# Nanobody substitutions against the HPr-like protein Crh

The target is Crh, an HPr-like protein from Bacillaceae. Its binding site lies mostly on β-strands, with adjoining loop and helix residues, and mixes hydrophobic and charged side chains.

Target sequence: MLIKRMKVQLSGGLLARHTALFVREACSFQSDIFLSKDGKCVNGKSIMKVMALAVKKGDEITLLTNGADEHVAARTLEEFLLTKHR

Starting nanobody: EVQVVESGGGLVQPGGSLRLSCAASGFTSTADYDFVAWYRQAPGNQHERVAIISKSGRTHYPDSVKGRFTISRDNAKNTGYLQMNSLKSEDTAVYYCARYVLLLELGRYYEYWGQGTQVTVSS

Folding the sequences together gives this model.
């Protein structure tokens, strides 16, 4: 399992379009993907659950990846969240 | 109240061995995901994860300790272990146990950290 803490830099955070893009990327990995904010933890492959987390630019979040491709998954999804513009 | 307590640190000569223990109390192992990890930090350095083990026994080590360090766990006792063999002066650090717990039904993620145990490798 990889555990990555970050401050979200993505402009507008995980809004509807960014959530869809993030979840599509997460679903391309075999690893389990989780997002945590303020002690709440959700399946990163579920659009509804990720949207309900209401991730905003500047939020402190934890990305958790677990599986055979966990390193690639963590790198790709961390880069998604730390990219200012998408 | 959940508590994580490390033990087994001390002074050892180069080439020696130590076994660290990480006991958790006030906690049940019914989580969907439950990991034990060991970290170390020497003065002036960033912390480094030296081992992690899943509930099912899957392990990972960085190259710096691979082949010398072995993580294990006893799920019935809520205890993790770090066997450190062929110790070098570079292994001198404070060693911290961390426990990562995901409860998917509750949508919760918890981290529990111990206070650290000193390991000193010196002639």
């Amino acid at each position: 399992m990889l555990i990555k803490r970050m401050k979200v830099q993505l402009s507008g955070g995980l809004l509807a379009r960014h959530t869809a893009l993030f979840v599509r990327e997460a679903c391309s990995f075999q690893s389990d993907i989780f997002l945590s904010k303020d002690g709440k933890c959700v399946n990163g492959k579920s659009i509804m659950k990720v949207m309900a987390l209401a991730v905003k630019k500047g939020d402190e979040i934890t990305l958790l990846t677990n599986g055979a491709d966990e390193h690639v998954a963590a790198r790709t999804l961390e880069e998604f969240l730390l990219t200012k513009h998408r | 109240e959940v508590q994580v307590v490390e033990s087994g640190g001390g002074l050892v000569q180069p080439g020696g061995s130590l076994r660290l223990s990480c006991a958790a109390s006030g906690f049940t192992s019914t989580a969907d995901y439950d990991f034990v990890a060991w970290y170390r930090q020497a003065p002036g350095n960033q912390h480094e994860r030296v081992a992690i083990i899943s509930k099912s026994g899957r392990t990972h080590y960085p190259d710096s300790v691979k082949g010398r360090f072995t993580i294990s766990r006893d799920n019935a006792k809520n205890t993790g272990y770090l066997q450190m063999n062929s110790l070098k002066s570079e292994d001198t650090a404070v060693y911290y146990c961390a426990r990562y717990v995901l409860l998917l039904e509750l949508g919760r993620y918890y981290e529990y950290w111990g206070q650290g145990t000193q390991v000193t490798v010196s002639s």

All structures and outcomes here are computed, so changes in binding are predictions rather than measurements. Numbering is sequential along each chain, not by an antibody scheme. Each design modifies the incumbent, the best design so far, and is compared with it.

## H60E

What does glutamate do in place of His60 in CDR2?

Result: Predicted binding is stronger. His60 only grazes target His71, whereas Glu60 hydrogen-bonds to it, which seems to outweigh the like charge of nearby target Glu70. This design becomes the incumbent.

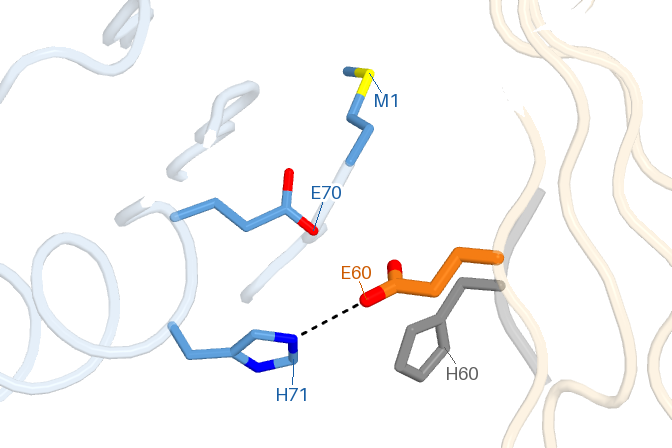
H60E near target Met1, Glu70 and His71, with the old side chain gray, the new one orange and target residues blue. Dashes in these pictures mark polar contacts in a single prediction; the text goes by what most predictions agree on, which may be fewer bonds.

## Y109M

How does methionine fare at Tyr109 in CDR3?

Result: The modelled interface deteriorates sharply. Tyr109 rests against target Ser36, Cys41 and Leu64 and shares a backbone hydrogen bond with target Gly39. The variant cannot be placed reliably, suggesting that a flexible chain is a poor replacement for the ring.

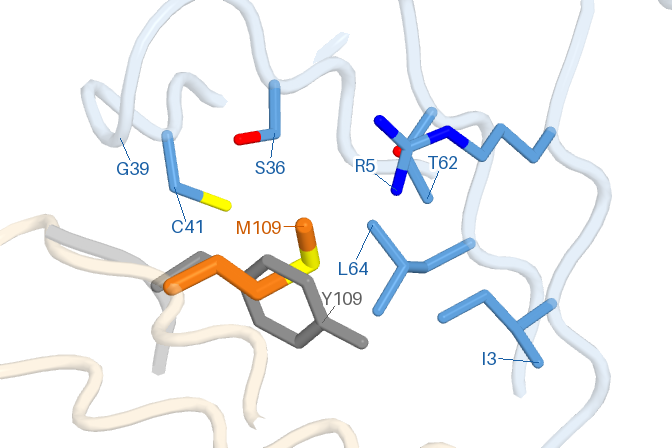
Y109M with target Ser36, Gly39, Cys41 and Leu64.

## L102V + G107Y + E111S

What follows from these three CDR3 substitutions?

Result: Predicted binding is far weaker, with no dependable pose. In the incumbent, Leu102 contacts target Phe34 and Cys41, Gly107 pairs with that cysteine's backbone, and Glu111 forms a salt bridge with target Arg5. Serine lacks the charge for that bridge, but any of the substitutions could contribute.

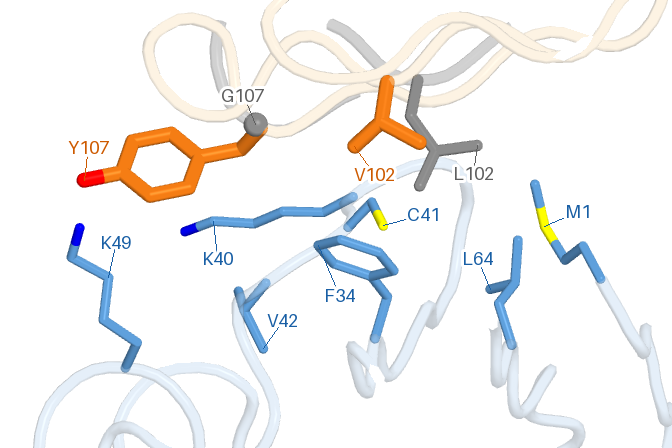
G107Y and L102V with target Phe34, Lys40 and Cys41.

## V101L + L102I + G107E

What if CDR3 takes two aliphatic swaps and a glutamate?

Result: The modelled interface improves greatly, and all three are carried forward. Glu107 keeps the backbone bond to target Cys41 and adds salt bridges to target Lys40 and Lys49. Ile102 retains target Phe34 but leaves Cys41, position 101 still makes no steady contact, and binder Tyr100 gains target Met1. The charge pairing is a plausible cause, though not isolated here.

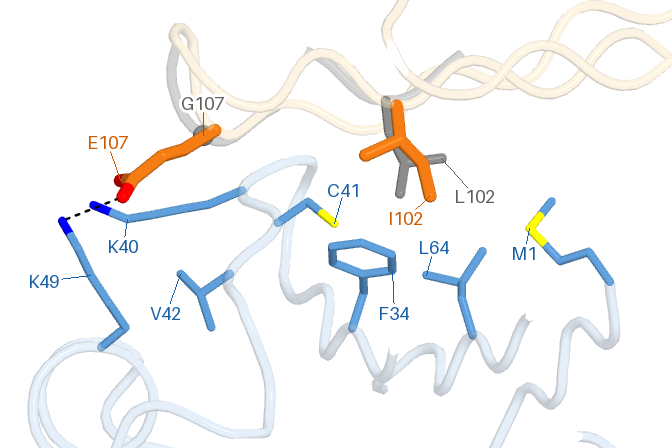
G107E and L102I with target Phe34, Lys40, Cys41 and Lys49.

## Y33M + R58Y + Y109Q

How does one substitution in each CDR play out?

Result: The set is predicted to diminish binding greatly, and its pose is uncertain. It removes Tyr33, which hydrogen-bonds to target Asp32 and touches Phe34 and Asn66; Arg58, which pairs with target Glu70; and the Tyr109 ring. Their effects cannot be separated.

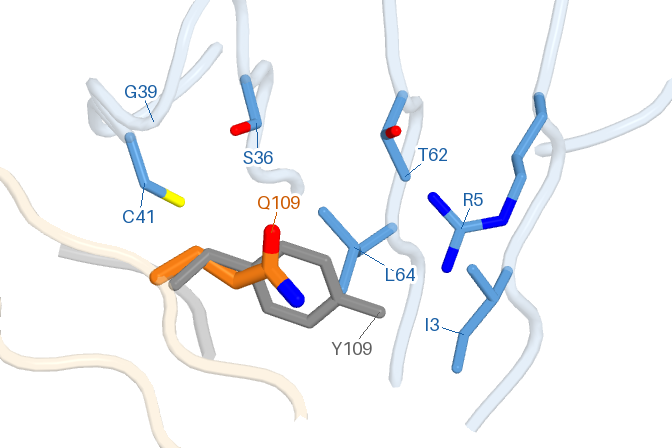
Y109Q with target Ser36, Cys41 and Leu64.

## F35Q + L104Y

What comes of more polar side chains in CDR1 and CDR3?

Result: Predicted binding is weaker. Gln35 stays against target Met1 and hydrogen-bonds to its backbone, while Tyr104, like leucine, meets target Phe34. Binder Arg49 loses its own bond to that backbone and Tyr100 loses contact with Met1. New packing by binder Tyr33 and Ile102 apparently does not compensate.

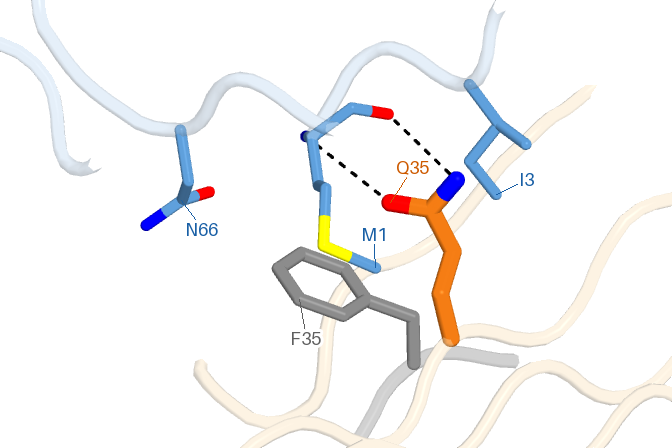
F35Q with target Met1, Ile3 and Asn66.

## Y33D + E111Y

What happens when CDR1 gains an acid and CDR3 gives one up?

Result: Binding is predicted to be much weaker, and no reliable pose emerges. Asp33 would put a negative charge beside target Asp32, while Tyr111 cannot form a salt bridge with target Arg5. Either could be responsible.

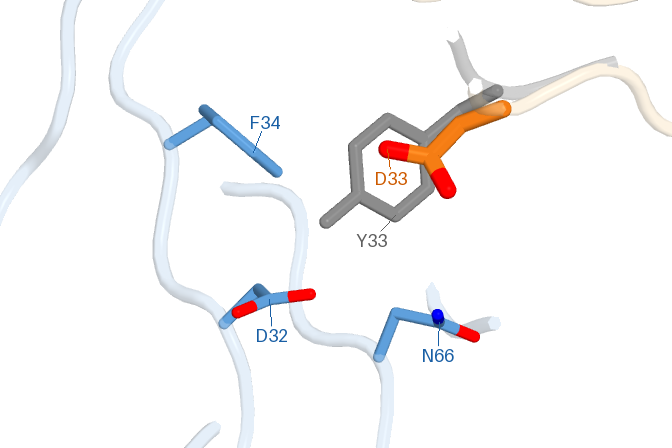
Y33D laid onto the incumbent's pose, with target Asp32, Phe34 and Asn66.

## E107T

How does threonine compare with glutamate at binder position 107?

Result: This substitution alone is predicted to diminish binding sharply. The backbone bond to target Cys41 survives, but the salt bridges to target Lys40 and Lys49 disappear, pointing to the value of a negative charge here.

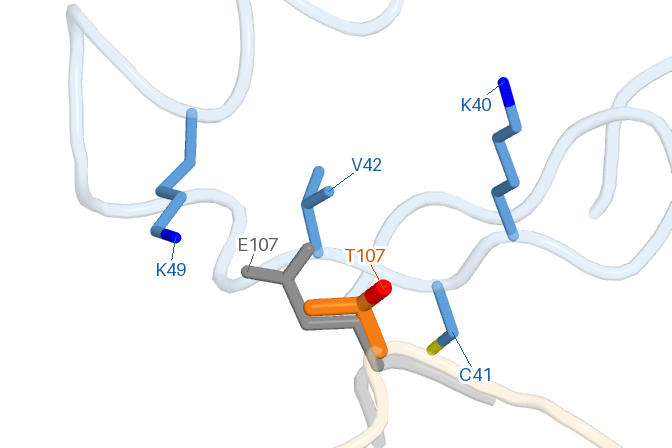
E107T with target Lys40, Cys41 and Lys49.

## F35N + Y109P + E111A

What do asparagine in CDR1 and proline and alanine in CDR3 bring?

Result: The modelled interface deteriorates severely, leaving no trustworthy pose. The rings that met target Met1 and Leu64 are gone, as is the charge facing target Arg5. Proline may also disturb backbone pairing with target Gly39.

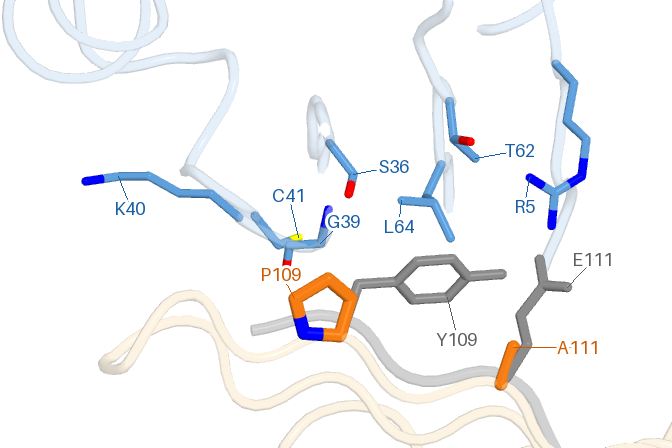
Y109P and E111A laid onto the incumbent's pose, with target Arg5, Gly39 and Leu64.

## T30S + Y100H

What about serine in CDR1 with histidine in CDR3?

Result: The pair is predicted to boost binding and joins the incumbent. Position 30 has no steady target contact before or after. His100 keeps tyrosine's contact with target Ile3 but loses Met1, so the contacts do not explain the gain.

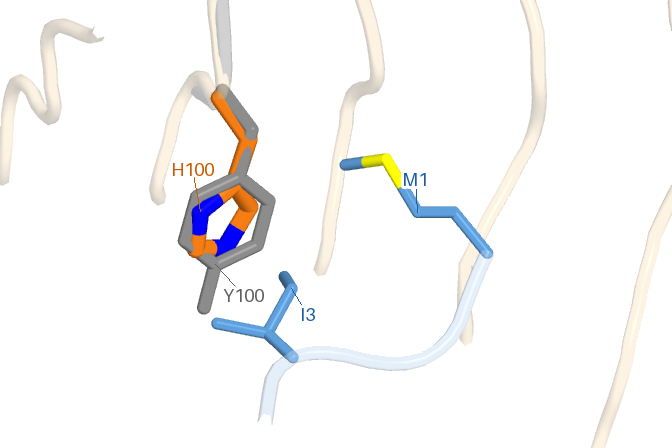
Y100H with target Met1 and Ile3.

## Y109E

Does glutamate suit binder position 109?

Result: Predicted binding is far weaker, and the nanobody's placement is unresolved. A carboxylate probably fits poorly where the ring covered target Ser36, Cys41 and Leu64.

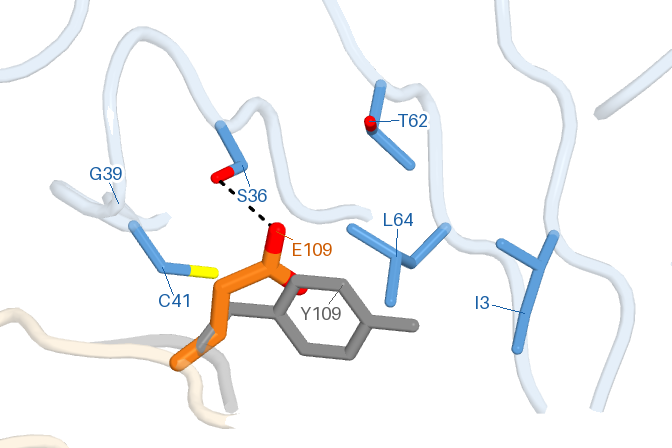
Y109E with target Ser36, Cys41 and Leu64.

## Y33I + L104Y + E107Q

How does isoleucine in CDR1 combine with tyrosine and glutamine in CDR3?

Result: The modelled interface deteriorates. Ile33 touches target Met1 and Phe34 but gives up Asp32 and Asn66. Neutral Gln107 keeps its backbone bond and loses both salt bridges, while Tyr104 stays on target Phe34. The lost polar contacts likely outweigh added packing elsewhere.

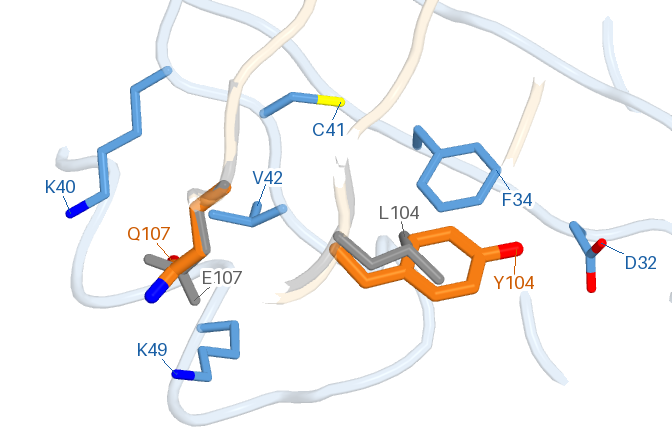
E107Q and L104Y with target Phe34, Lys40 and Lys49.

## F35V

What does valine do in place of Phe35 in CDR1?

Result: Predicted binding is much weaker. Val35 still touches target Met1, and binder Ile102 gains target Cys41, so the contacts give no clear reason. Valine may simply fill the space less well.

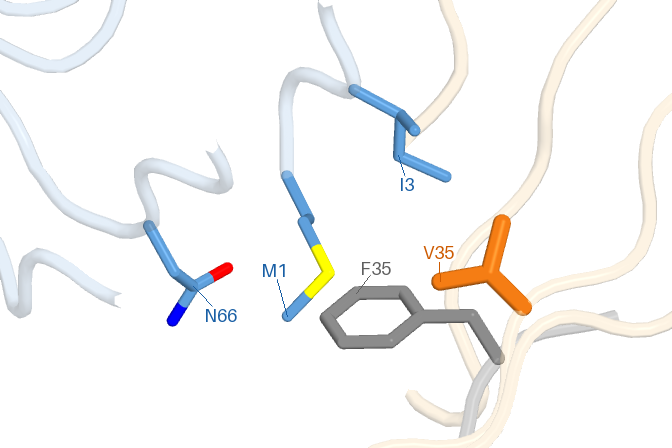
F35V with target Met1, Ile3 and Asn66.

## I52M + R108S

How do methionine in CDR2 and serine in CDR3 fare?

Result: Together they are predicted to diminish binding. Arg108 lies against target Gly39 and hydrogen-bonds to its backbone, whereas Ser108 hardly reaches it. Met52 meets target Met1 more fully, and binder Glu60 shifts its hydrogen bond from target His71 to the Met1 backbone. Losing arginine's reach is one possible cause.

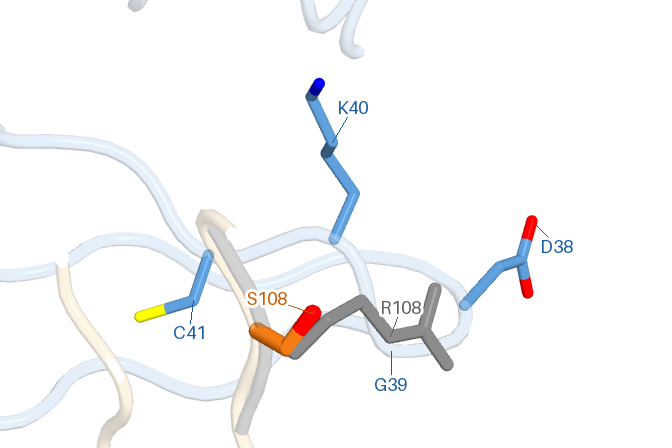
R108S with target Asp38, Gly39, Lys40 and Cys41.

## F35P + R58Y + Y109R

What do proline, tyrosine and arginine do across the three CDRs?

Result: The modelled interface deteriorates greatly. Pro35 still meets target Met1, and position 58 remains peripheral. Arg109 keeps the backbone bond and hydrogen-bonds to target Ser36 and Thr62, but sits near positively charged target Arg5. Binder Ile102 trades target Phe34 for Leu64. Repulsion and the loss of both original rings may contribute.

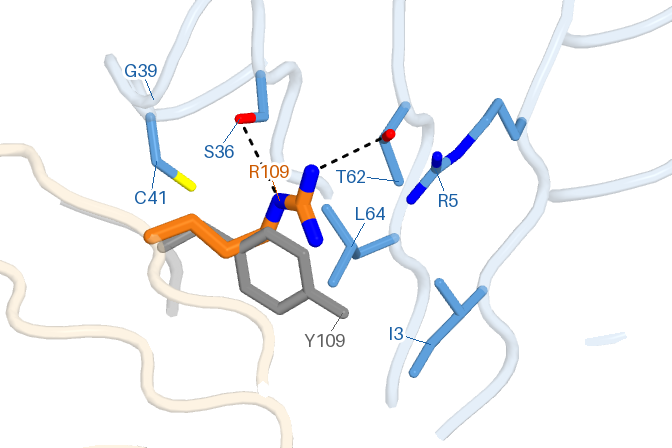
Y109R with target Arg5, Ser36, Thr62 and Leu64.

## I52L

How does leucine compare with Ile52 in CDR2?

Result: Predicted binding is essentially unchanged, so the incumbent stays. Leu52 settles against target Met1, which isoleucine only brushes, and binder Glu60 again switches from target His71 to Met1. These changes appear to balance, hinting that R108S was the costlier part of I52M + R108S.

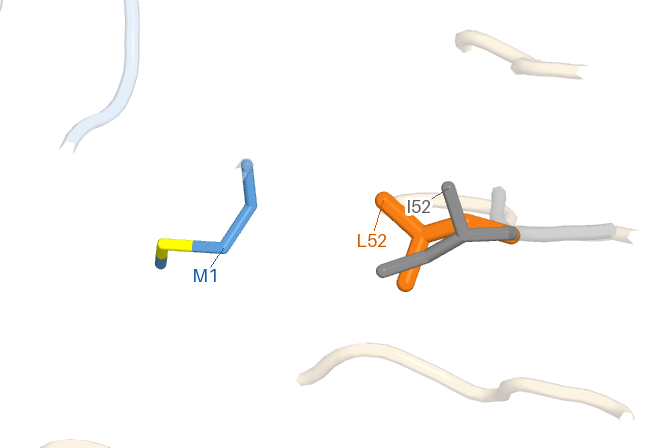
I52L with target Met1.

## What does this target want from a binder?

The best design carries T30S + H60E + Y100H + V101L + L102I + G107E. Its interface is modelled with confidence, and its predicted binding is far stronger than the starting nanobody's.

Final sequence: EVQVVESGGGLVQPGGSLRLSCAASGFTSSADYDFVAWYRQAPGNQHERVAIISKSGRTEYPDSVKGRFTISRDNAKNTGYLQMNSLKSEDTAVYYCARHLILLELERYYEYWGQGTQVTVSS

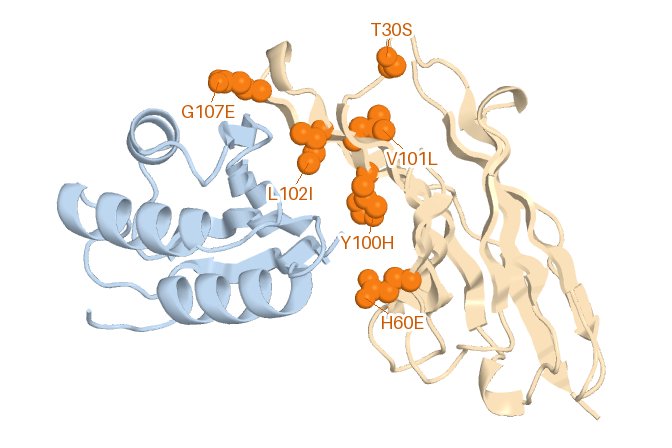
The final complex, with the target pale blue, the binder pale orange and side chains that differ from the start as orange spheres.

Most clearly, the predictions favor glutamate at binder position 107 facing target Lys40 and Lys49, tyrosine at 109 over target Ser36, Cys41 and Leu64, and phenylalanine at 35 against target Met1. They also prefer glutamate to histidine at 60, beside target His71.

Combined substitutions give less direct support for binder Tyr33 at target Asp32, Glu111 at target Arg5, Arg108 at target Gly39, His100 at target Ile3, and aliphatic residues at 102 and 104 around target Phe34. Binder position 52 accepts isoleucine or leucine. The predictions argue against neutralizing Glu107, shrinking Phe35, or replacing the Tyr109 ring with a flexible or charged side chain.